# Shaping a minibinder for muconolactone delta-isomerase

The surface that this binder covers on muconolactone delta-isomerase consists mostly of two loops, bordered by a strand and a helix. It offers a mix of exposed backbone, nonpolar side chains and charged groups. The binder is a helical miniprotein of 86 residues.

Target sequence: MLYLVRMDVNLPHDMPAAQADDIKAREKAYAQQLQHEGKWQQLYRVVGEYANYSIFDVGSHDELHTLLSGLPLFPYMKIHVTPLAKHPSSIR

Starting binder: SMTLSEILSENVRTRFLALSSKAKNSEKAREDLKALAAELKRIEAALRAAGGKENGNAAHLADYNVEEVEDFLEELEEEEEEEENN

The two are predicted to dock like this:
Amino acid sequence: MLYLVRMDVNLPHDMPAAQADDIKAREKAYAQQLQHEGKWQQLYRVVGEYANYSIFDVGSHDELHTLLSGLPLFPYMKIHVTPLAKHPSSIR
Amino acid sequence: SMTLSEILSENVRTRFLALSSKAKNSEKAREDLKALAAELKRIEAALRAAGGKENGNAAHLADYNVEEVEDFLEELEEEEEEEENN
Repeated sequence: MLYLVRMDVNLPHDMPAAQADDIKAREKAYAQQLQHEGKWQQLYRVVGEYANYSIFDVGSHDELHTLLSGLPLFPYMKIHVTPLAKHPSSIR
Repeated sequence: SMTLSEILSENVRTRFLALSSKAKNSEKAREDLKALAAELKRIEAALRAAGGKENGNAAHLADYNVEEVEDFLEELEEEEEEEENN
């Protein structure tokens, strides 16, 4: 099942830089692992914003929830999910 | 009215899109991108020193945008080195 996911990050304004760096490093490693597993198929930065557009390919809504809620940055995210289906005009 | 983060976001977006579209074929555009990253680092430091919610939020955004500009430049330089190194 394919999902279009928009993630917007809003860190606490007074978060120490060392803490933010640690969370971002763990986030990067987590995201890269899911990309290697084929579950996080596309990840693109929104220019000028602390945000991304992503495509997830996972087995269920419950799996998607588990993966997104496991993100180190999850407590600081606003997440919008749009379920996708195969388009009849698609060649894939 | 726009917040400080929104003003910073729009400024960076406009400048990055204009410069990044020319960077492969323009040394000046690459120099201007490096200058943009350096400016954002100074802006981040000033916002953190000033403190408060609006300034702290904008500092996080400035830091994230430095990474965007620097990552783009690194990818571009790696592509050119690979093309030259046969």

Every structure and every shift in binding described here comes from computation, not measurement. Each step makes one or more substitutions in the running best and is compared with it.

## Step 1: N65S

Problem: What happens when Asn65, on the binder's third helix, becomes serine?

Solution: N65S sharply decreases predicted affinity. Asn65 rests against target Gly48, whereas the serine variant has no reliable modelled placement. Glycine has no side chain to reach toward the binder, so serine may be too short to meet it. The starting design stays.

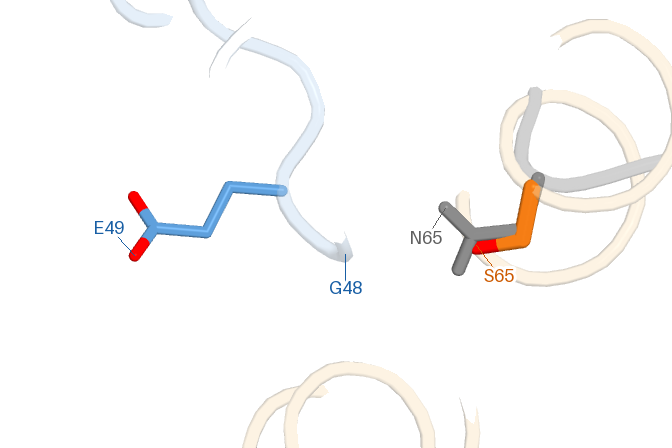
N65S is overlaid on the earlier pose near target Gly48 and Glu49, with the old side chain gray, the new one orange and target residues blue. Dashes in these pictures mark polar contacts in a single prediction; only those that persist from model to model count as bonds in the text.

## Step 2: N65L

Problem: How does leucine fare at the same position?

Solution: With N65L, predicted affinity increases. Leucine lies against target Gly48 just as asparagine does. Similar in size but nonpolar, it probably covers this backbone without the cost of stripping water from an amide. N65L joins the running best.

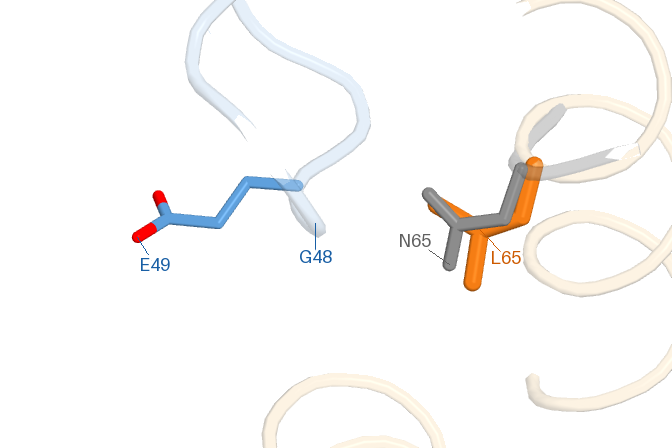
N65L is shown beside target Gly48 and Glu49.

## Step 3: H60N

Problem: What follows from replacing binder His60, also on helix 3, with asparagine?

Solution: Predicted affinity decreases greatly with H60N. His60 leans on target Leu11 and hydrogen-bonds to the backbone of target Pro12. The variant cannot be placed with confidence, which suggests that the ring matters in this version of the interface. His60 is kept.

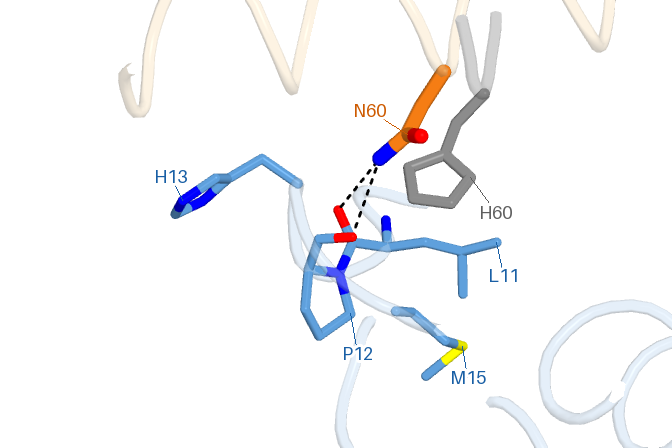
H60N appears with target Leu11, Pro12, His13 and Met15.

## Step 4: S9D and N57T

Problem: What do aspartate at binder position 9 and threonine at 57 do together?

Solution: S9D with N57T brings a large decrease in predicted affinity. Ser9, on helix 1, hydrogen-bonds to the backbone of target Gly48, while Asn57, on helix 3, grazes target Leu11 and His13. The variant's binding geometry is uncertain. Aspartate may be a poor stand-in for a hydroxyl, but either substitution could be responsible, and neither is kept.

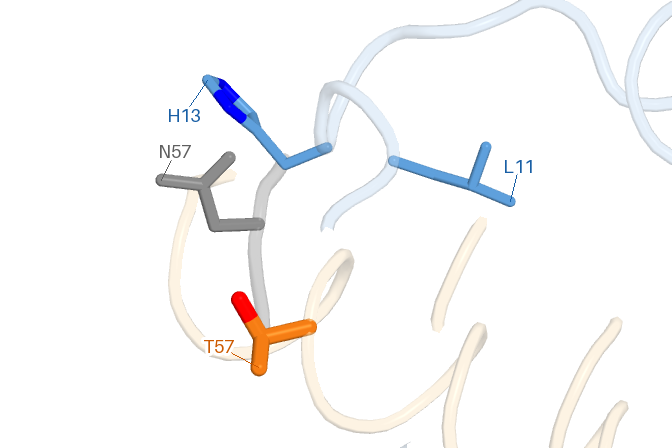
N57T is drawn near target Leu11 and His13.

## Step 5: G56K

Problem: What comes of giving binder position 56, on helix 3, a lysine side chain?

Solution: G56K strongly decreases predicted affinity and is discarded. Gly56 only brushes target His13, and with lysine no dependable arrangement emerges. There may be little room for a long side chain here.

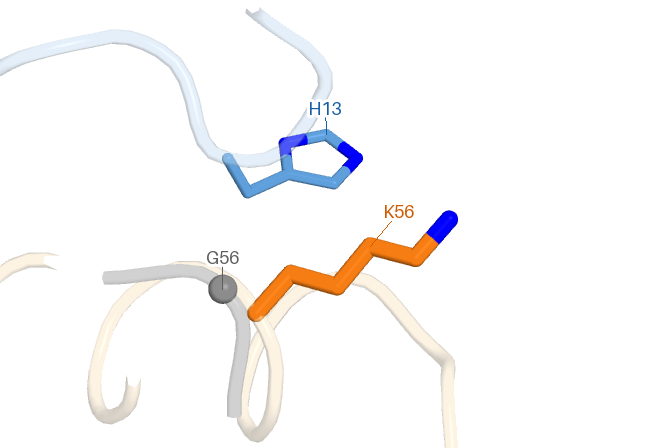
G56K is shown next to target His13.

## Step 6: R48L, H60L and L65Y

Problem: How does the binder respond to leucines at 48 and 60 and tyrosine at 65?

Solution: Under R48L, H60L and L65Y, predicted affinity decreases steeply. In the running best, Arg48 on helix 2 touches target Ala17, His60 meets target Leu11 and Pro12, and Leu65 covers target Gly48. The variant has no trustworthy pose. Leucine cannot make histidine's hydrogen bond, and tyrosine may be too bulky, but the effects cannot be separated. All are dropped.

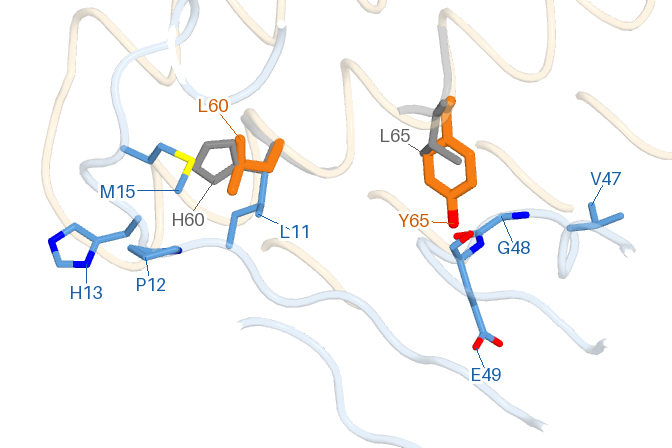
H60L and L65Y are superimposed on the earlier pose, near target Leu11, Pro12, Val47 and Gly48.

## Step 7: R13L

Problem: What is the effect of exchanging Arg13, on binder helix 1, for leucine?

Solution: R13L causes a large decrease in predicted affinity. Arg13 lies against target Val47, and although leucine seems a natural partner for valine, the variant's position is unresolved. Arginine's reach or charge may be needed, and it stays.

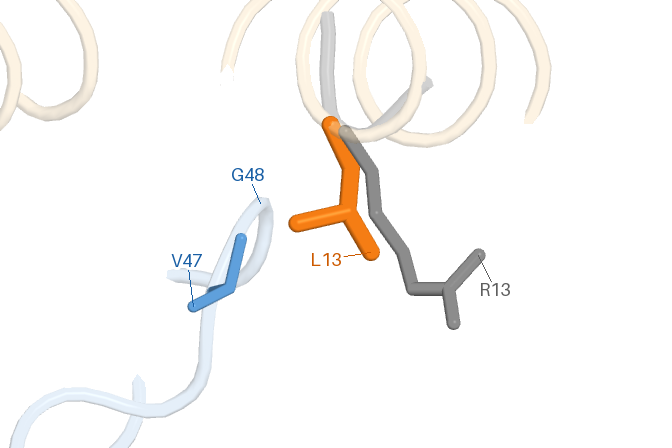
R13L is laid onto the earlier pose beside target Val47 and Gly48.

## Step 8: Y64F

Problem: What happens when Tyr64, on binder helix 3, becomes phenylalanine?

Solution: Predicted affinity decreases sharply with Y64F. Tyr64 nestles against target Arg45, Glu49 and Tyr50 and hydrogen-bonds to that arginine. Phenylalanine lacks only the hydroxyl, yet yields no convincing complex, so the hydrogen bond is probably important. Tyrosine remains.

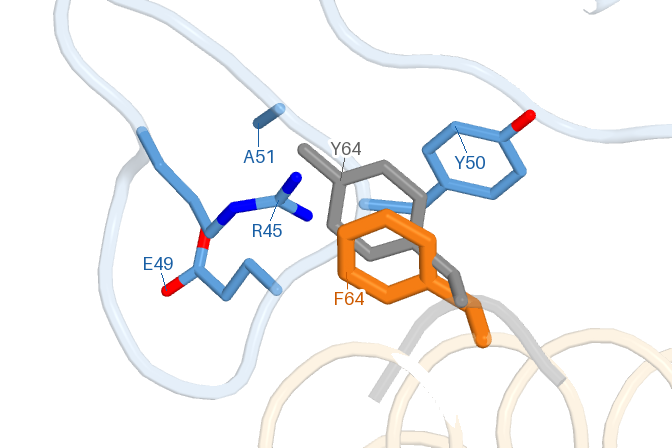
Y64F appears among target Arg45, Glu49, Tyr50 and Ala51.

## Step 9: A38R, K53E and N57K

Problem: What results from altering the charges at binder positions 38, 53 and 57?

Solution: A38R, K53E and N57K leave predicted affinity about the same. Position 38, on helix 2, makes no lasting contact either way. On helix 3, Glu53 touches target His13 as lysine does, and Lys57 now rests there too. Binder His60 gains contact with target Met15, while binder Leu61 loses target Glu49. These shifts may cancel, and the running best stands.

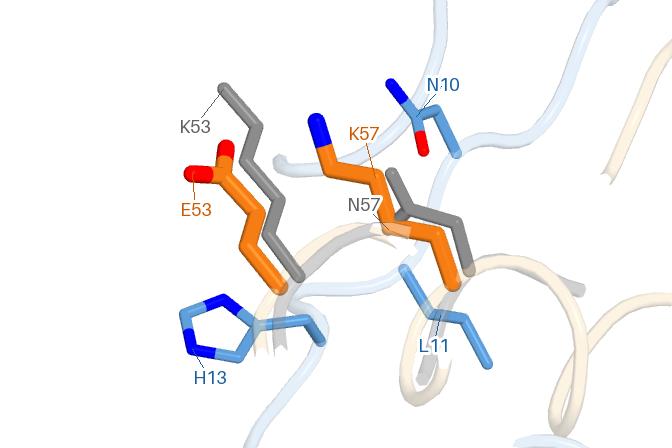
N57K and K53E are shown with target Asn10, Leu11 and His13.

## Step 10: H60N and E68M

Problem: How does asparagine at binder position 60 fare alongside methionine at 68, further along helix 3?

Solution: H60N with E68M greatly increases predicted affinity, and both are carried forward. Asn60 trades histidine's packing on target Leu11 for hydrogen bonding to the backbone of both Leu11 and Pro12. Met68 lies against target Arg45 and Val47 as glutamate does, but gives up the hydrogen bond to target Gly48. Elsewhere, binder Asp63 is no longer close to the like-charged target Asp21, and binder Glu67 loses a salt bridge to target Lys24.

Only E68M distinguishes this variant from that of step 3, so methionine makes the difference when Asn60 is present. Its flexible, nonpolar chain plausibly suits target Val47 better than a carboxylate does.

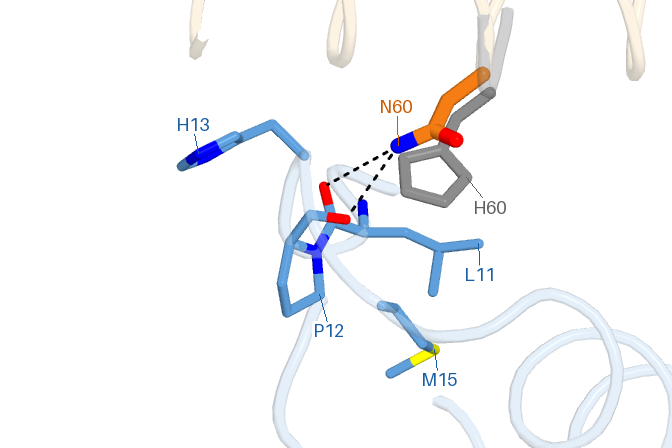
H60N is drawn against target Leu11, Pro12, His13 and Met15.

## Step 11: K53E

Problem: What does reversing the charge at binder position 53 do by itself?

Solution: Predicted affinity holds roughly steady with K53E. Both side chains rest on target His13, suggesting that this contact depends little on the sign of the charge. The running best keeps Lys53.

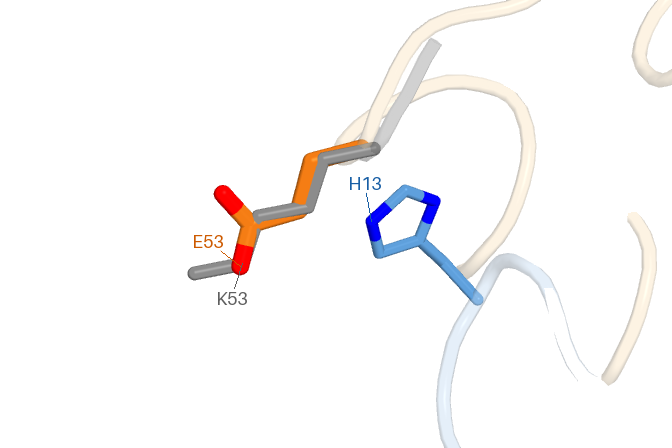
K53E appears beside target His13.

## Step 12: L17D, L61F and L65E

Problem: What happens when binder leucines 17, 61 and 65 become aspartate, phenylalanine and glutamate?

Solution: Together, L17D, L61F and L65E decrease predicted affinity greatly. Leu17 on helix 1 meets target Val47, while Leu61 and Leu65 on helix 3 meet target Glu49 and Gly48. No reliable pose is found for the variant. Burying acids against a loop that already carries a glutamate is probably costly, though no single cause is isolated. The leucines stay.

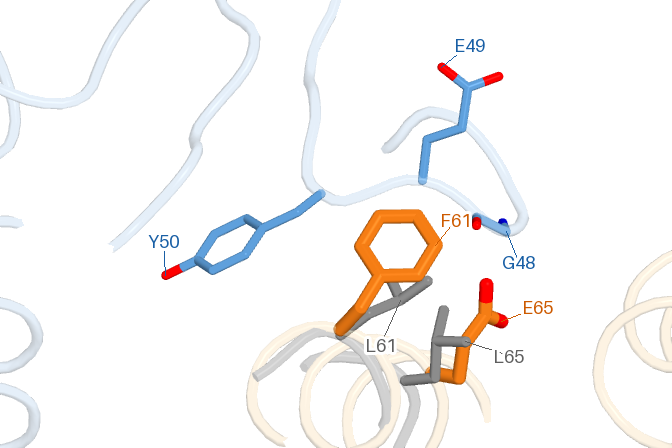
L61F and L65E are overlaid on the earlier pose by target Gly48, Glu49 and Tyr50.

## Step 13: N57D

Problem: How does aspartate compare with asparagine at binder position 57?

Solution: N57D produces a steep decrease in predicted affinity and is set aside. Asn57 only skims target Leu11 and His13, yet the aspartate variant cannot be confidently positioned. Such light contacts do not explain the result.

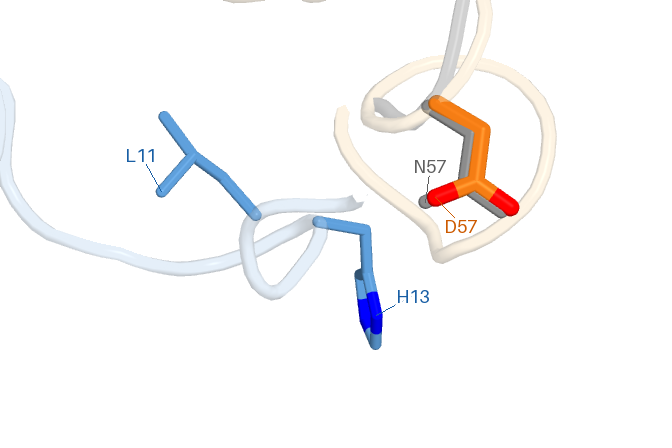
N57D is superimposed on the earlier pose near target Leu11 and His13.

## Step 14: G56Q, N57D and L61G

Problem: What if that aspartate comes with glutamine at binder position 56 and glycine at 61?

Solution: With G56Q, N57D and L61G, predicted affinity again decreases sharply. Gly56 and Asn57 lightly touch the target loop around His13, and Leu61 rests on target Glu49. Where the variant sits is unclear. Glycine removes a packing side chain and may loosen the helix, but N57D alone already gives a large decrease. None is adopted.

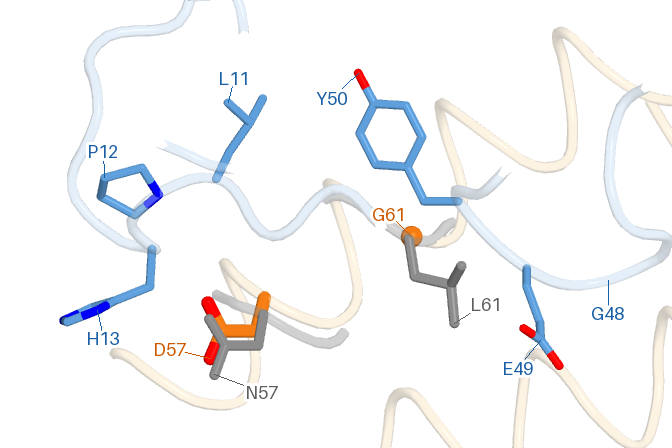
L61G and N57D are shown with target Leu11, His13, Gly48 and Glu49.

## Step 15: S21A, N60H and L65N

Problem: What follows from returning binder positions 60 and 65 to their starting residues, with alanine at 21?

Solution: S21A, N60H and L65N decrease predicted affinity. Position 21, on helix 1, has no consistent contact before or after. His60 regains packing on target Leu11 but hydrogen-bonds only to target Pro12, Asn65 still meets target Gly48, and binder Phe16 loses touch with target Val47. The result fits the preference for leucine in step 2, although each substitution's share is unknown. The running best is unchanged.

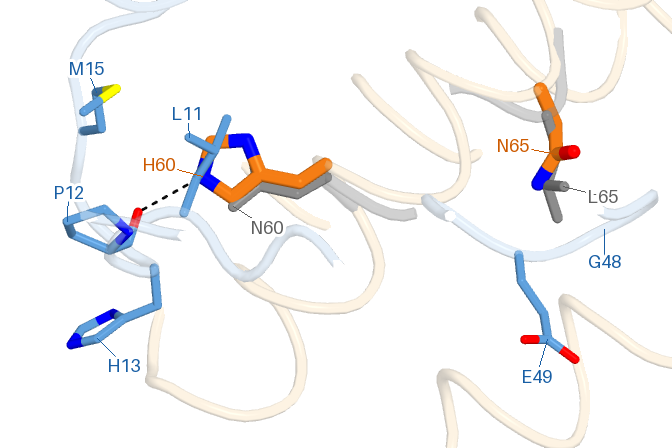
N60H and L65N appear near target Leu11, Pro12, Gly48 and Glu49.

## Step 16: S5K, N57D and E67D

Problem: How does the binder fare with lysine at 5 and aspartates at 57 and 67?

Solution: Predicted affinity increases with S5K, N57D and E67D, and all are kept. On helix 1, Ser5 has no stable partner, whereas Lys5 hydrogen-bonds to target Asn10. Asp57 grazes target Leu11 and His13 as asparagine does. On helix 3, Glu67 brushes target Lys24 and Arg45, and Asp67 only the arginine. Given step 13, S5K, E67D or both must offset or remove the cost of N57D. The new hydrogen bond is a plausible reason, but it is not tested alone.

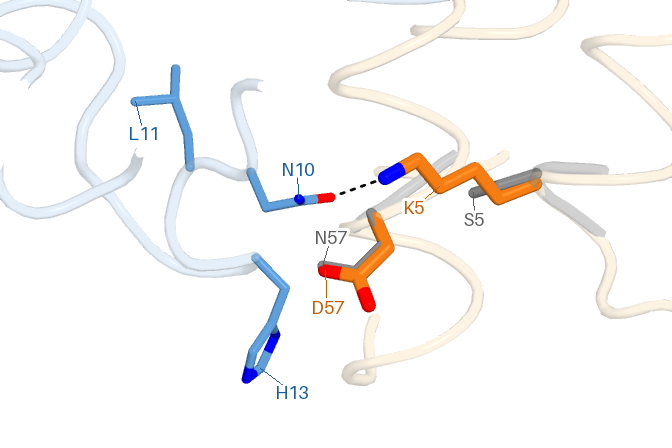
N57D and S5K are drawn with target Asn10, Leu11 and His13.

## The resulting design

The best design overall comes from step 16 and carries S5K, N57D, H60N, N65L, E67D and E68M. Its predicted affinity is far above that of the start, and its interface is modelled with confidence.

Final binder: SMTLKEILSENVRTRFLALSSKAKNSEKAREDLKALAAELKRIEAALRAAGGKENGDAANLADYLVDMVEDFLEELEEEEEEEENN

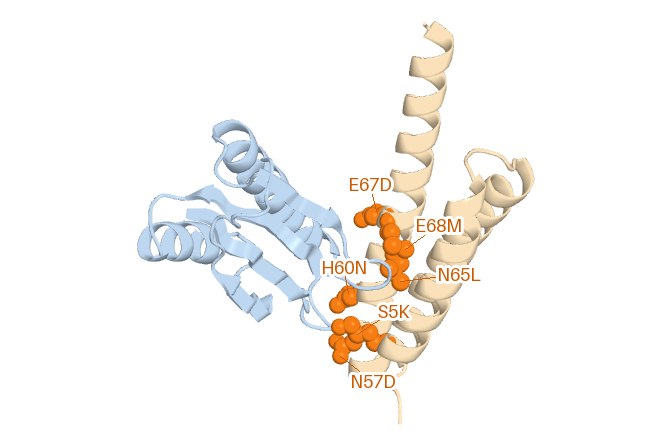
The whole final complex shows the target in pale blue, the binder in pale orange and the side chains that differ from the start as orange spheres.

## What this target wants from a binder

The predictions favor mostly nonpolar cover for the target loop from Val47 to Tyr50. Binder Arg13, Phe16, Leu17 and Met68 gather around target Val47, while binder Leu65 and Leu61 cover target Gly48 and Glu49. At binder position 65, leucine does better than asparagine, and serine far worse.

Around this patch, they favor well-placed polar groups. Binder Tyr64 offers its hydroxyl to target Arg45, and binder Ser9 bonds to the backbone of target Gly48. Binder Asp63 and Asp71 form salt bridges with target Lys24 and Arg45, though neither acid is varied. At the other target loop, binder Asn60 bonds to exposed backbone and is favored in company with Met68, while binder Lys5 reaches target Asn10. Binder position 53 accepts lysine or glutamate.

The predictions argue against leucine at binder position 13, lysine at 56 and phenylalanine at 64, and less directly against acids at 9, 17 and 65. They also warn against judging a substitution without its partners: H60N and N57D each sharply decrease predicted affinity alone, yet both belong to the best design.